Student: The target is holo-[acyl-carrier-protein] synthase: MKLVHGIDLVEIASTERLLNEPKDHHLKRCFTPAEQLSAGTGFERAAKLSGRFAAKEAVMKALGTGFGNGIGFLDIEVTTLQSGQPQITLFREAEKLANSYGISSWIVSTSHEAGFAVASVIGLGHDHRDDV

The starting binder is this nanobody: DVQLVESGGGLVQAGGSLRLSCAASGFEVLFYEMYWGRQAPGKGREWVSGISLLHGLTAYASSVKGRFTISRDNAKNTLYLQMNNLKPEDTALYYCARGWRGPGSTFYWGQGTQVTVSS

A model of the two together, with the target as the first chain:
């Protein structure tokens, strides 16, 4: 069994500034349409998006990637199941890197308090047993 | 106009410390991946450190890990590199850069500040 872990913390006020920026489309550079839509339009939007950003960075940490390695924020999508539970989907270079480590599933938990959002992710390789 | 102005370089004894600054204008450092790189005489540019947007991830080259610390002050729109336990091999022209991972990326570079470490 392979297991990787990442954790990250994001200041919600920083995400509020990103949401209020009128000229740049930084929101679109960081979040997929599904992520933007499911975060809603109310007062919790910044906190939800901060949790998703933290989850994306936590995945990058768990895979041991740094900057400039070809994995972008849109290669990692954090959506919400109908139950309200967050879910991670990887695409493109992020998916390929996870597969190369034998990581096939992800568990994510997010929370926010005191002006910060936190995300913890665990990547699991339960199904990667090609020597059995 | 996007502009990056480095400062804080100089001559320092081996084992000493310096703090480099990179004053940014024309954009907010909060929203971009920011980097420090360096170029020693006769060598290409070497990546030194990076910091993700929104107070996110930091990363370091193995040669400087544990000795250098990248940070930024969003209110001053300024990137910093704290360099401790400097070695002669750290002698280089140090650049800050603004980058982005993904489509339409354009890197912008400062002119650099010289760091010289004597034994």
């Amino acid at each position: 069994m392979k297991l990787v872990h990442g954790i990250d913390l994001v200041e919600i006020a920083s995400t509020e500034r990103l949401l209020n920026e009128p000229k740049d489309h930084h929101l679109k550079r960081c979040f997929t349409p599904a992520e933007q839509l499911s975060a809603g339009t109310g007062f919790e939007r910044a906190a939800k998006l901060s949790g998703r950003f933290a989850a994306k960075e936590a995945v990058m940490k768990a895979l041991g990637t740094g900057f400039g390695n070809g994995i972008g924020f849109l290669d990692i999508e954090v959506t919400t199941l109908q139950s309200g539970q967050p879910q991670i989907t990887l695409f493109r270079e992020a998916e390929k890197l996870a597969n190369s480590y034998g990581i096939s599933s992800w568990i994510v938990s997010t929370s926010h308090e005191a002006g910060f959002a936190v995300a913890s992710v665990i990547g699991l390789g339960h199904d990667h047993r090609d020597d059995v | 106009d996007v502009q990056l102005v480095e400062s804080g370089g100089g001559l320092v004894q081996a084992g000493g410390s310096l703090r480099l600054s990179c004053a940014a204008s024309g954009f907010e450092v909060l929203f971009y991946e920011m980097y420090w790189g360096r170029q020693a005489p006769g060598k290409g540019r070497e990546w030194v450190s990076g910091i993700s947007l929104l107070h996110g991830l930091t990363a370091y080259a193995s040669s400087v890990k544990g000795r250098f610390t990248i940070s930024r002050d969003n209110a001053k729109n300024t990137l910093y590199l704290q360099m401790n336990n400097l070695k002669p091999e750290d002698t280089a022209l140090y650049y800050c850069a603004r980058g982005w991972r993904g489509p339409g990326s354009t890197f912008y570079w400062g002119q650099g500040t010289q760091v010289t470490v004597s034994s």

Where do they meet?

Tutor: On a largely helical surface of the target. Numbering each chain sequentially, the binder's CDR1 loop lies against target S14, R17, L18 and H26. CDR2 reaches target F53, F73, E57 and K61, while CDR3 covers R29, C30 and M60. Several binder residues surround F67, in a target loop. These structures and all effects on binding are a model's predictions, presumably reasonable but not measured.

Student: Binder Y32 rests against target H26. What happens to affinity when Y32E is introduced?

Tutor: Predicted affinity falls. The variant cannot be placed reliably on the target, so its contacts are unknown. Glutamate may be a poor substitute for an aromatic ring against histidine. The starting design remains the current lead.

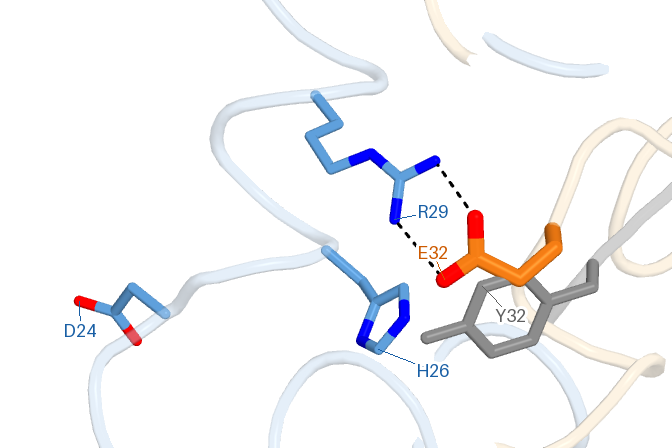
Y32E near target D24, H26 and R29, with the old side chain gray, the new one orange and target residues blue. In every panel, a dashed line is a polar contact in that particular model; the text goes by what most predictions agree on, which may be fewer bonds.

Student: Binder A59, in CDR2, touches target F67. Would the A59F variant bind less well than the current lead?

Tutor: No, it is predicted to bind better. F59 lies against both G66 and F67 of the target, although binder S52 loses its contact with F67. The ring probably covers more of this loop than a methyl group can. A59F is carried forward.

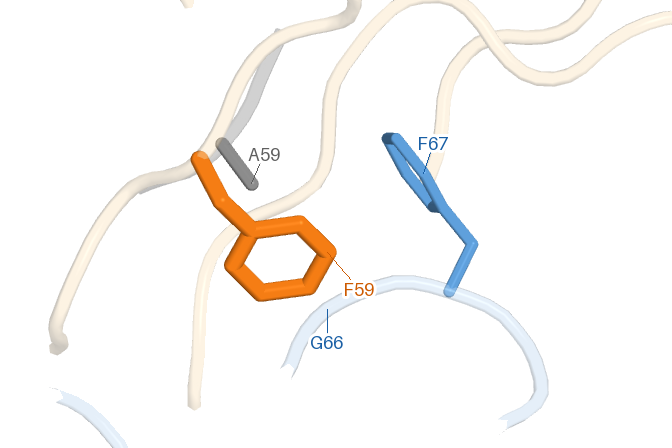
A59F beside target G66 and F67.

Student: Binder H55, also in CDR2, contacts target V10 and E11. Would H55W be expected to raise or lower binding?

Tutor: Lower it, most likely, and by a lot. No dependable bound arrangement emerges, so I can only suggest that tryptophan is too bulky here. H55 stays.

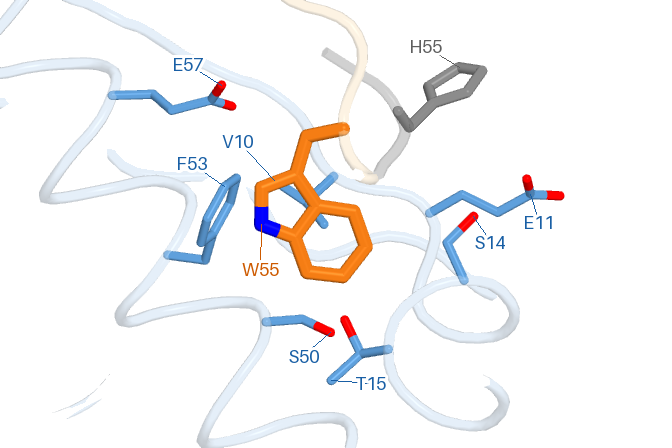
H55W laid onto the earlier design's pose, near target V10, E11, F53 and E57.

Student: Is H55S, at the same spot beside target V10 and E11, harmful or helpful?

Tutor: Helpful, according to the prediction. S55 trades those contacts for hydrogen bonds to target D8 and E57. Its small hydroxyl seems well suited to these carboxylates. Elsewhere, binder L30 gains contact with target S14, binder Y32 hydrogen-bonds to target H26, and binder L57 now leans on target E57 but loses a backbone hydrogen bond to it. H55S joins the current lead.

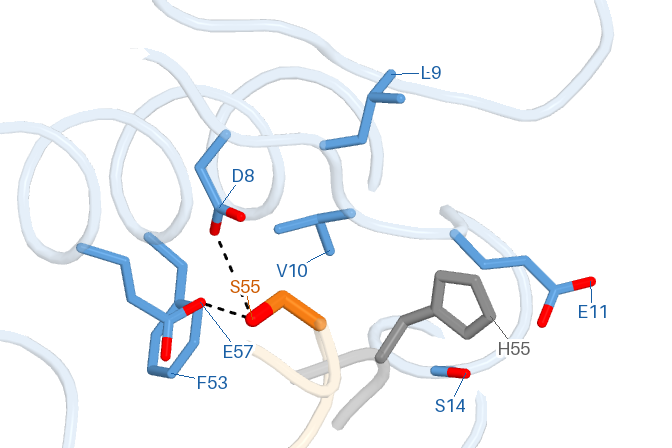
H55S among target D8, V10, E11 and E57.

Student: With binder S55 bonded to target D8 and E57, what does S55M do to affinity?

Tutor: Computed affinity falls sharply. Methionine touches target V10 and E11, as histidine does, but makes neither hydrogen bond. Binder R101 also loses a salt bridge with target E57. Nonpolar contact apparently cannot repay those polar losses, so S55 stays.

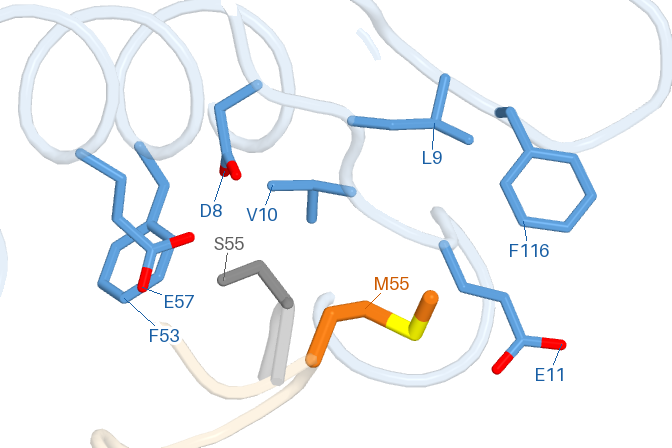
S55M near target D8, V10, E11 and E57.

Student: Binder L57, in CDR2, lies against target E57 and K61. Would the L57K variant bind less well than the current lead?

Tutor: Yes, less well, in the model. The lysine still touches target K61, which puts two positive charges close together. Repulsion probably outweighs any attraction to target E57, and the change is dropped.

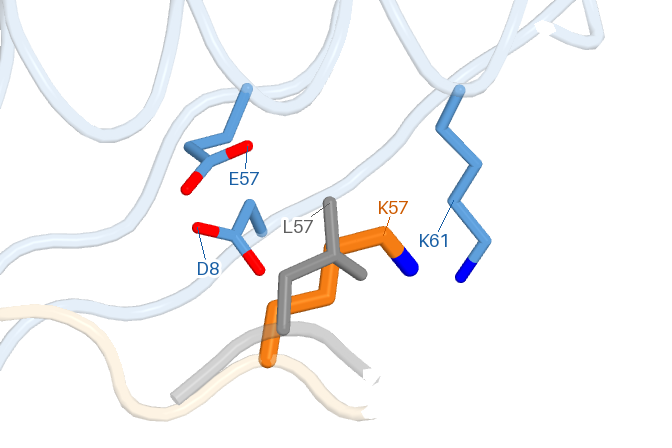
L57K beside target D8, E57 and K61.

Student: Binder L53, in the same loop, sits against target F53 and F73. Would L53A be expected to raise or lower binding?

Tutor: Most likely lower it, and greatly. Alanine only grazes target F53 and E57 and no longer reaches F73, while binder L30 loses contact with target R17. Leucine seems to fill a hydrophobic space by the two rings that alanine leaves empty. L53 is kept.

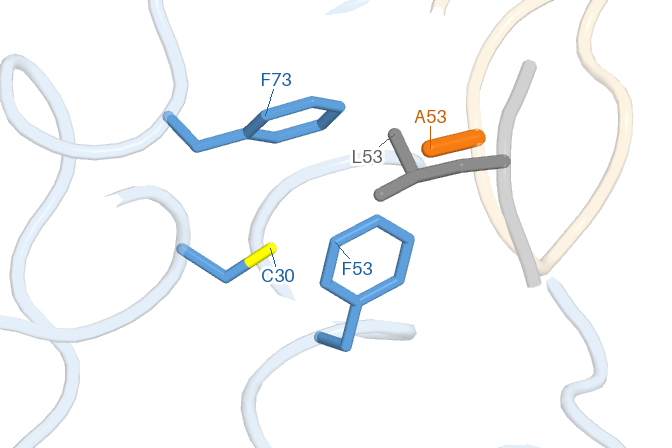
L53A near target C30, F53 and F73.

Student: Back at binder S55, the partner of target D8 and E57, is S55K harmful or helpful?

Tutor: Harmful to predicted binding. Lysine rests on target L9 and forms no salt bridge with either acid. Serine's hydrogen bonds disappear, as do the binder's L30 contact with S14, Y32 hydrogen bond to H26 and R101 salt bridge with E57. A complementary charge seems to matter less here than a short side chain that fits. The current lead stands.

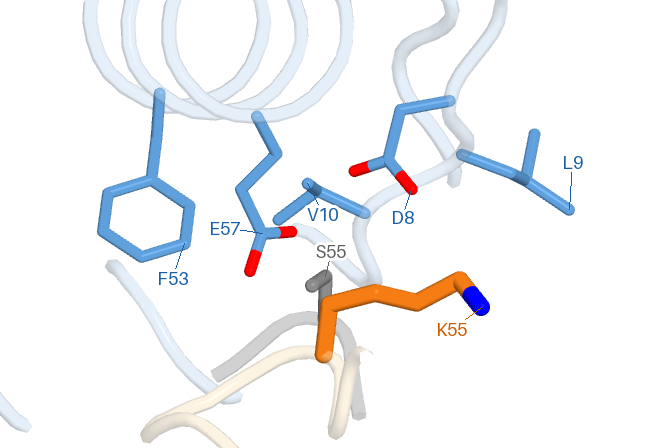
S55K near target D8, L9 and E57.

Student: Binder R101, in CDR3, makes that salt bridge with target E57 and touches M60 and I71. What happens to affinity with R101Q?

Tutor: It is expected to fall. Glutamine merely brushes target G70 and I71. Binder F59 gains contact with target T65, but binder Y32 loses its hydrogen bond to H26. Glutamine probably lacks both the reach and the charge to pair with E57, so R101 stays.

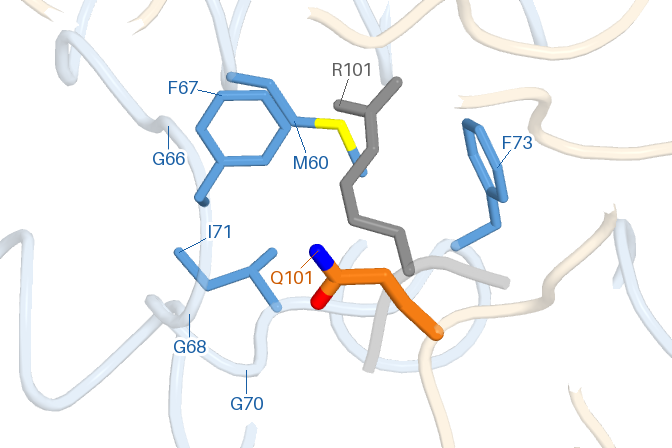
R101Q near target M60, F67, G70 and I71.

Student: Binder F59 covers target G66 and F67. Would reverting it, with F59A, leave the design binding less well?

Tutor: Yes, modelled binding is weaker. Alanine keeps contact with F67 but loses G66. This mirrors the A59F step and suggests that the ring's wider coverage still matters with S55 present. F59 is retained.

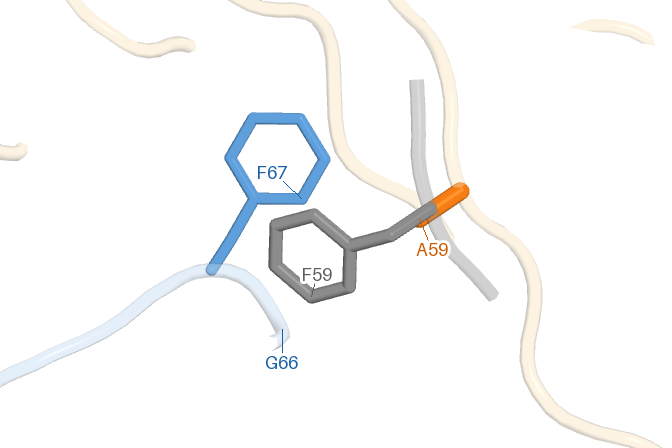
F59A beside target G66 and F67.

Student: Binder Y32 now both touches and hydrogen-bonds to target H26. Should Y32S raise or lower binding?

Tutor: Lower it severely, the prediction says. The variant has no trustworthy placement, so contacts cannot explain the result. Since glutamate also fares worse here, I suspect the aromatic ring is important and a small polar group is no replacement. Y32 stays.

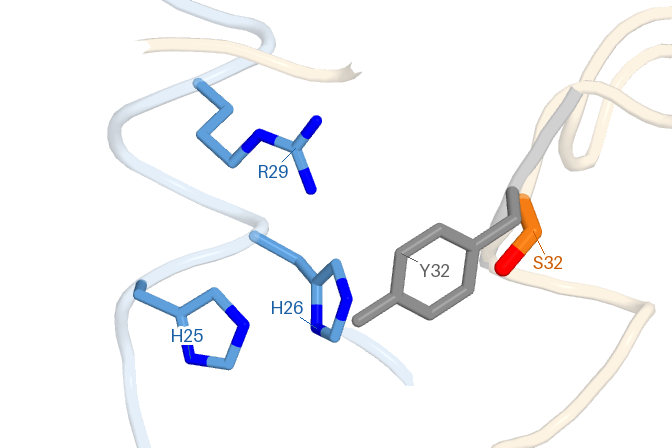
Y32S laid onto the earlier design's pose, near target H25, H26 and R29.

Student: Binder L57 still lies against target E57 and K61. Is L57S harmful or helpful?

Tutor: Helpful, apparently, as predicted binding improves. S57 keeps contact with target E57 and adds hydrogen bonds to D8 and K61. A hydroxyl probably suits this charged patch better than a hydrocarbon does. The gain comes even though the binder loses its L30 contact with R17, its Y32 hydrogen bond to H26 and its W100 contact with F73. L57S enters the current lead.

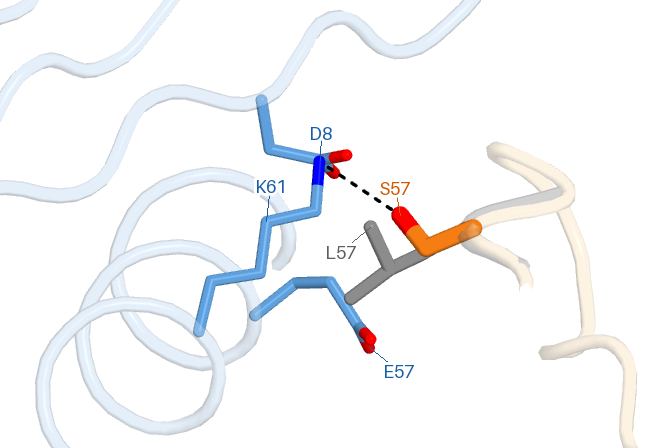
L57S beside target D8, E57 and K61.

Student: With binder S57 bonded to target D8 and K61, what happens to affinity when S57I is introduced?

Tutor: Predicted affinity drops steeply. Isoleucine presses against target D8, E57 and K61 without hydrogen-bonding to them, probably shielding charged groups from water while offering no polar partner. Binder S55 gains a hydrogen bond to target E57, and binder W100 regains target F73, but these do not compensate. S57 stays.

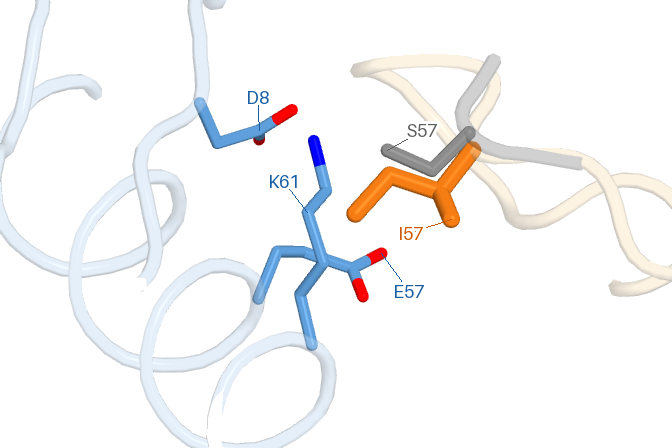
S57I beside target D8, E57 and K61.

Student: Binder E28, in CDR1, forms a salt bridge with target R17 but also sits near target E21. Would the E28T variant bind less well?

Tutor: No, it is predicted to bind about as well. Threonine makes only glancing contact with R17. Losing the salt bridge may be offset by relief from the repulsion with E21. The current lead keeps E28.

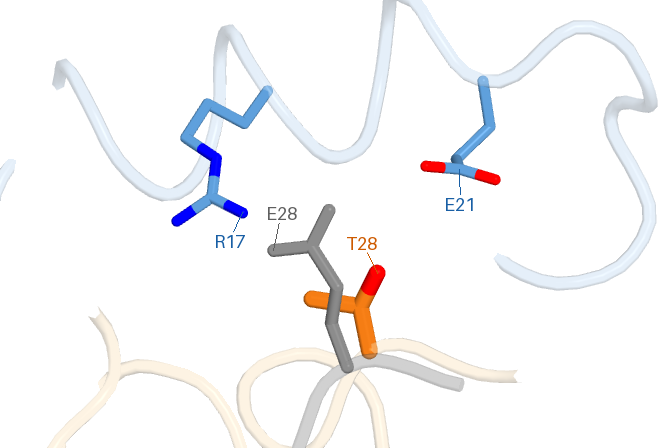
E28T near target R17 and E21.

Student: Binder S57 bonds to target D8 and K61 and touches E57. Would S57G be expected to raise or lower binding?

Tutor: Lower it, most likely. Glycine scarcely reaches D8 and K61 and makes neither hydrogen bond. That suggests serine's advantage depends on its hydroxyl as well as its small size. The change is not kept.

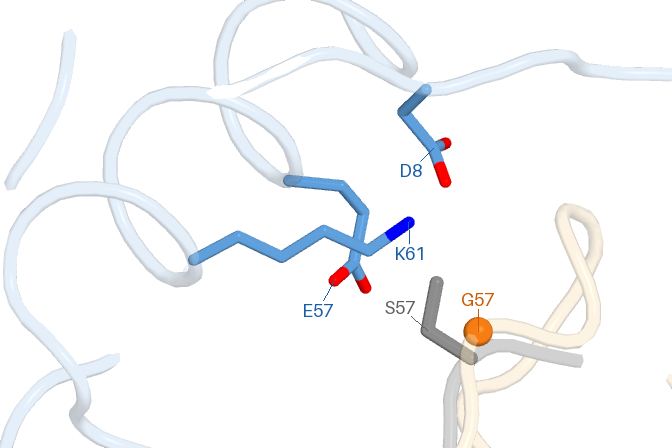
S57G beside target D8, E57 and K61.

Student: Which design comes out best overall?

Tutor: The one carrying H55S, L57S and A59F: DVQLVESGGGLVQAGGSLRLSCAASGFEVLFYEMYWGRQAPGKGREWVSGISLLSGSTFYASSVKGRFTISRDNAKNTLYLQMNNLKPEDTALYYCARGWRGPGSTFYWGQGTQVTVSS

It is predicted to bind far better than the starting design, and its interface is modelled with confidence.

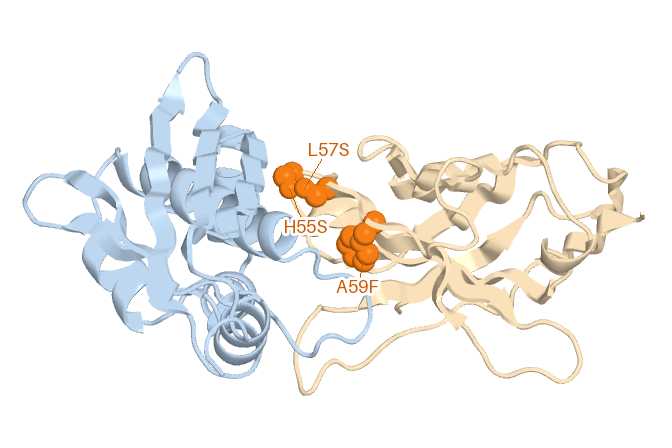
The whole final complex, with the target pale blue, the binder pale orange and the side chains changed by H55S, L57S and A59F as orange spheres.

Student: So what does this target want from a binder?

Tutor: The predictions favor small hydrogen-bonding side chains facing the target's charged patch of D8, E57 and K61. Serine does best among the residues tried at binder positions 55 and 57, and arginine at 101 adds a salt bridge to E57. Around that patch they favor substantial nonpolar or aromatic groups: leucine at 53 against target F53 and F73, phenylalanine at 59 over target G66 and F67, and tyrosine at 32 against target H26. Binder position 28 tolerates threonine. Binder F31, L54 and W100 also line the interface, though no step tests them.

The predictions argue against long or bulky side chains at 55 and 57, including lysine despite the nearby acids. They also disfavor glycine at 57 and smaller replacements at 32, 53, 59 and 101.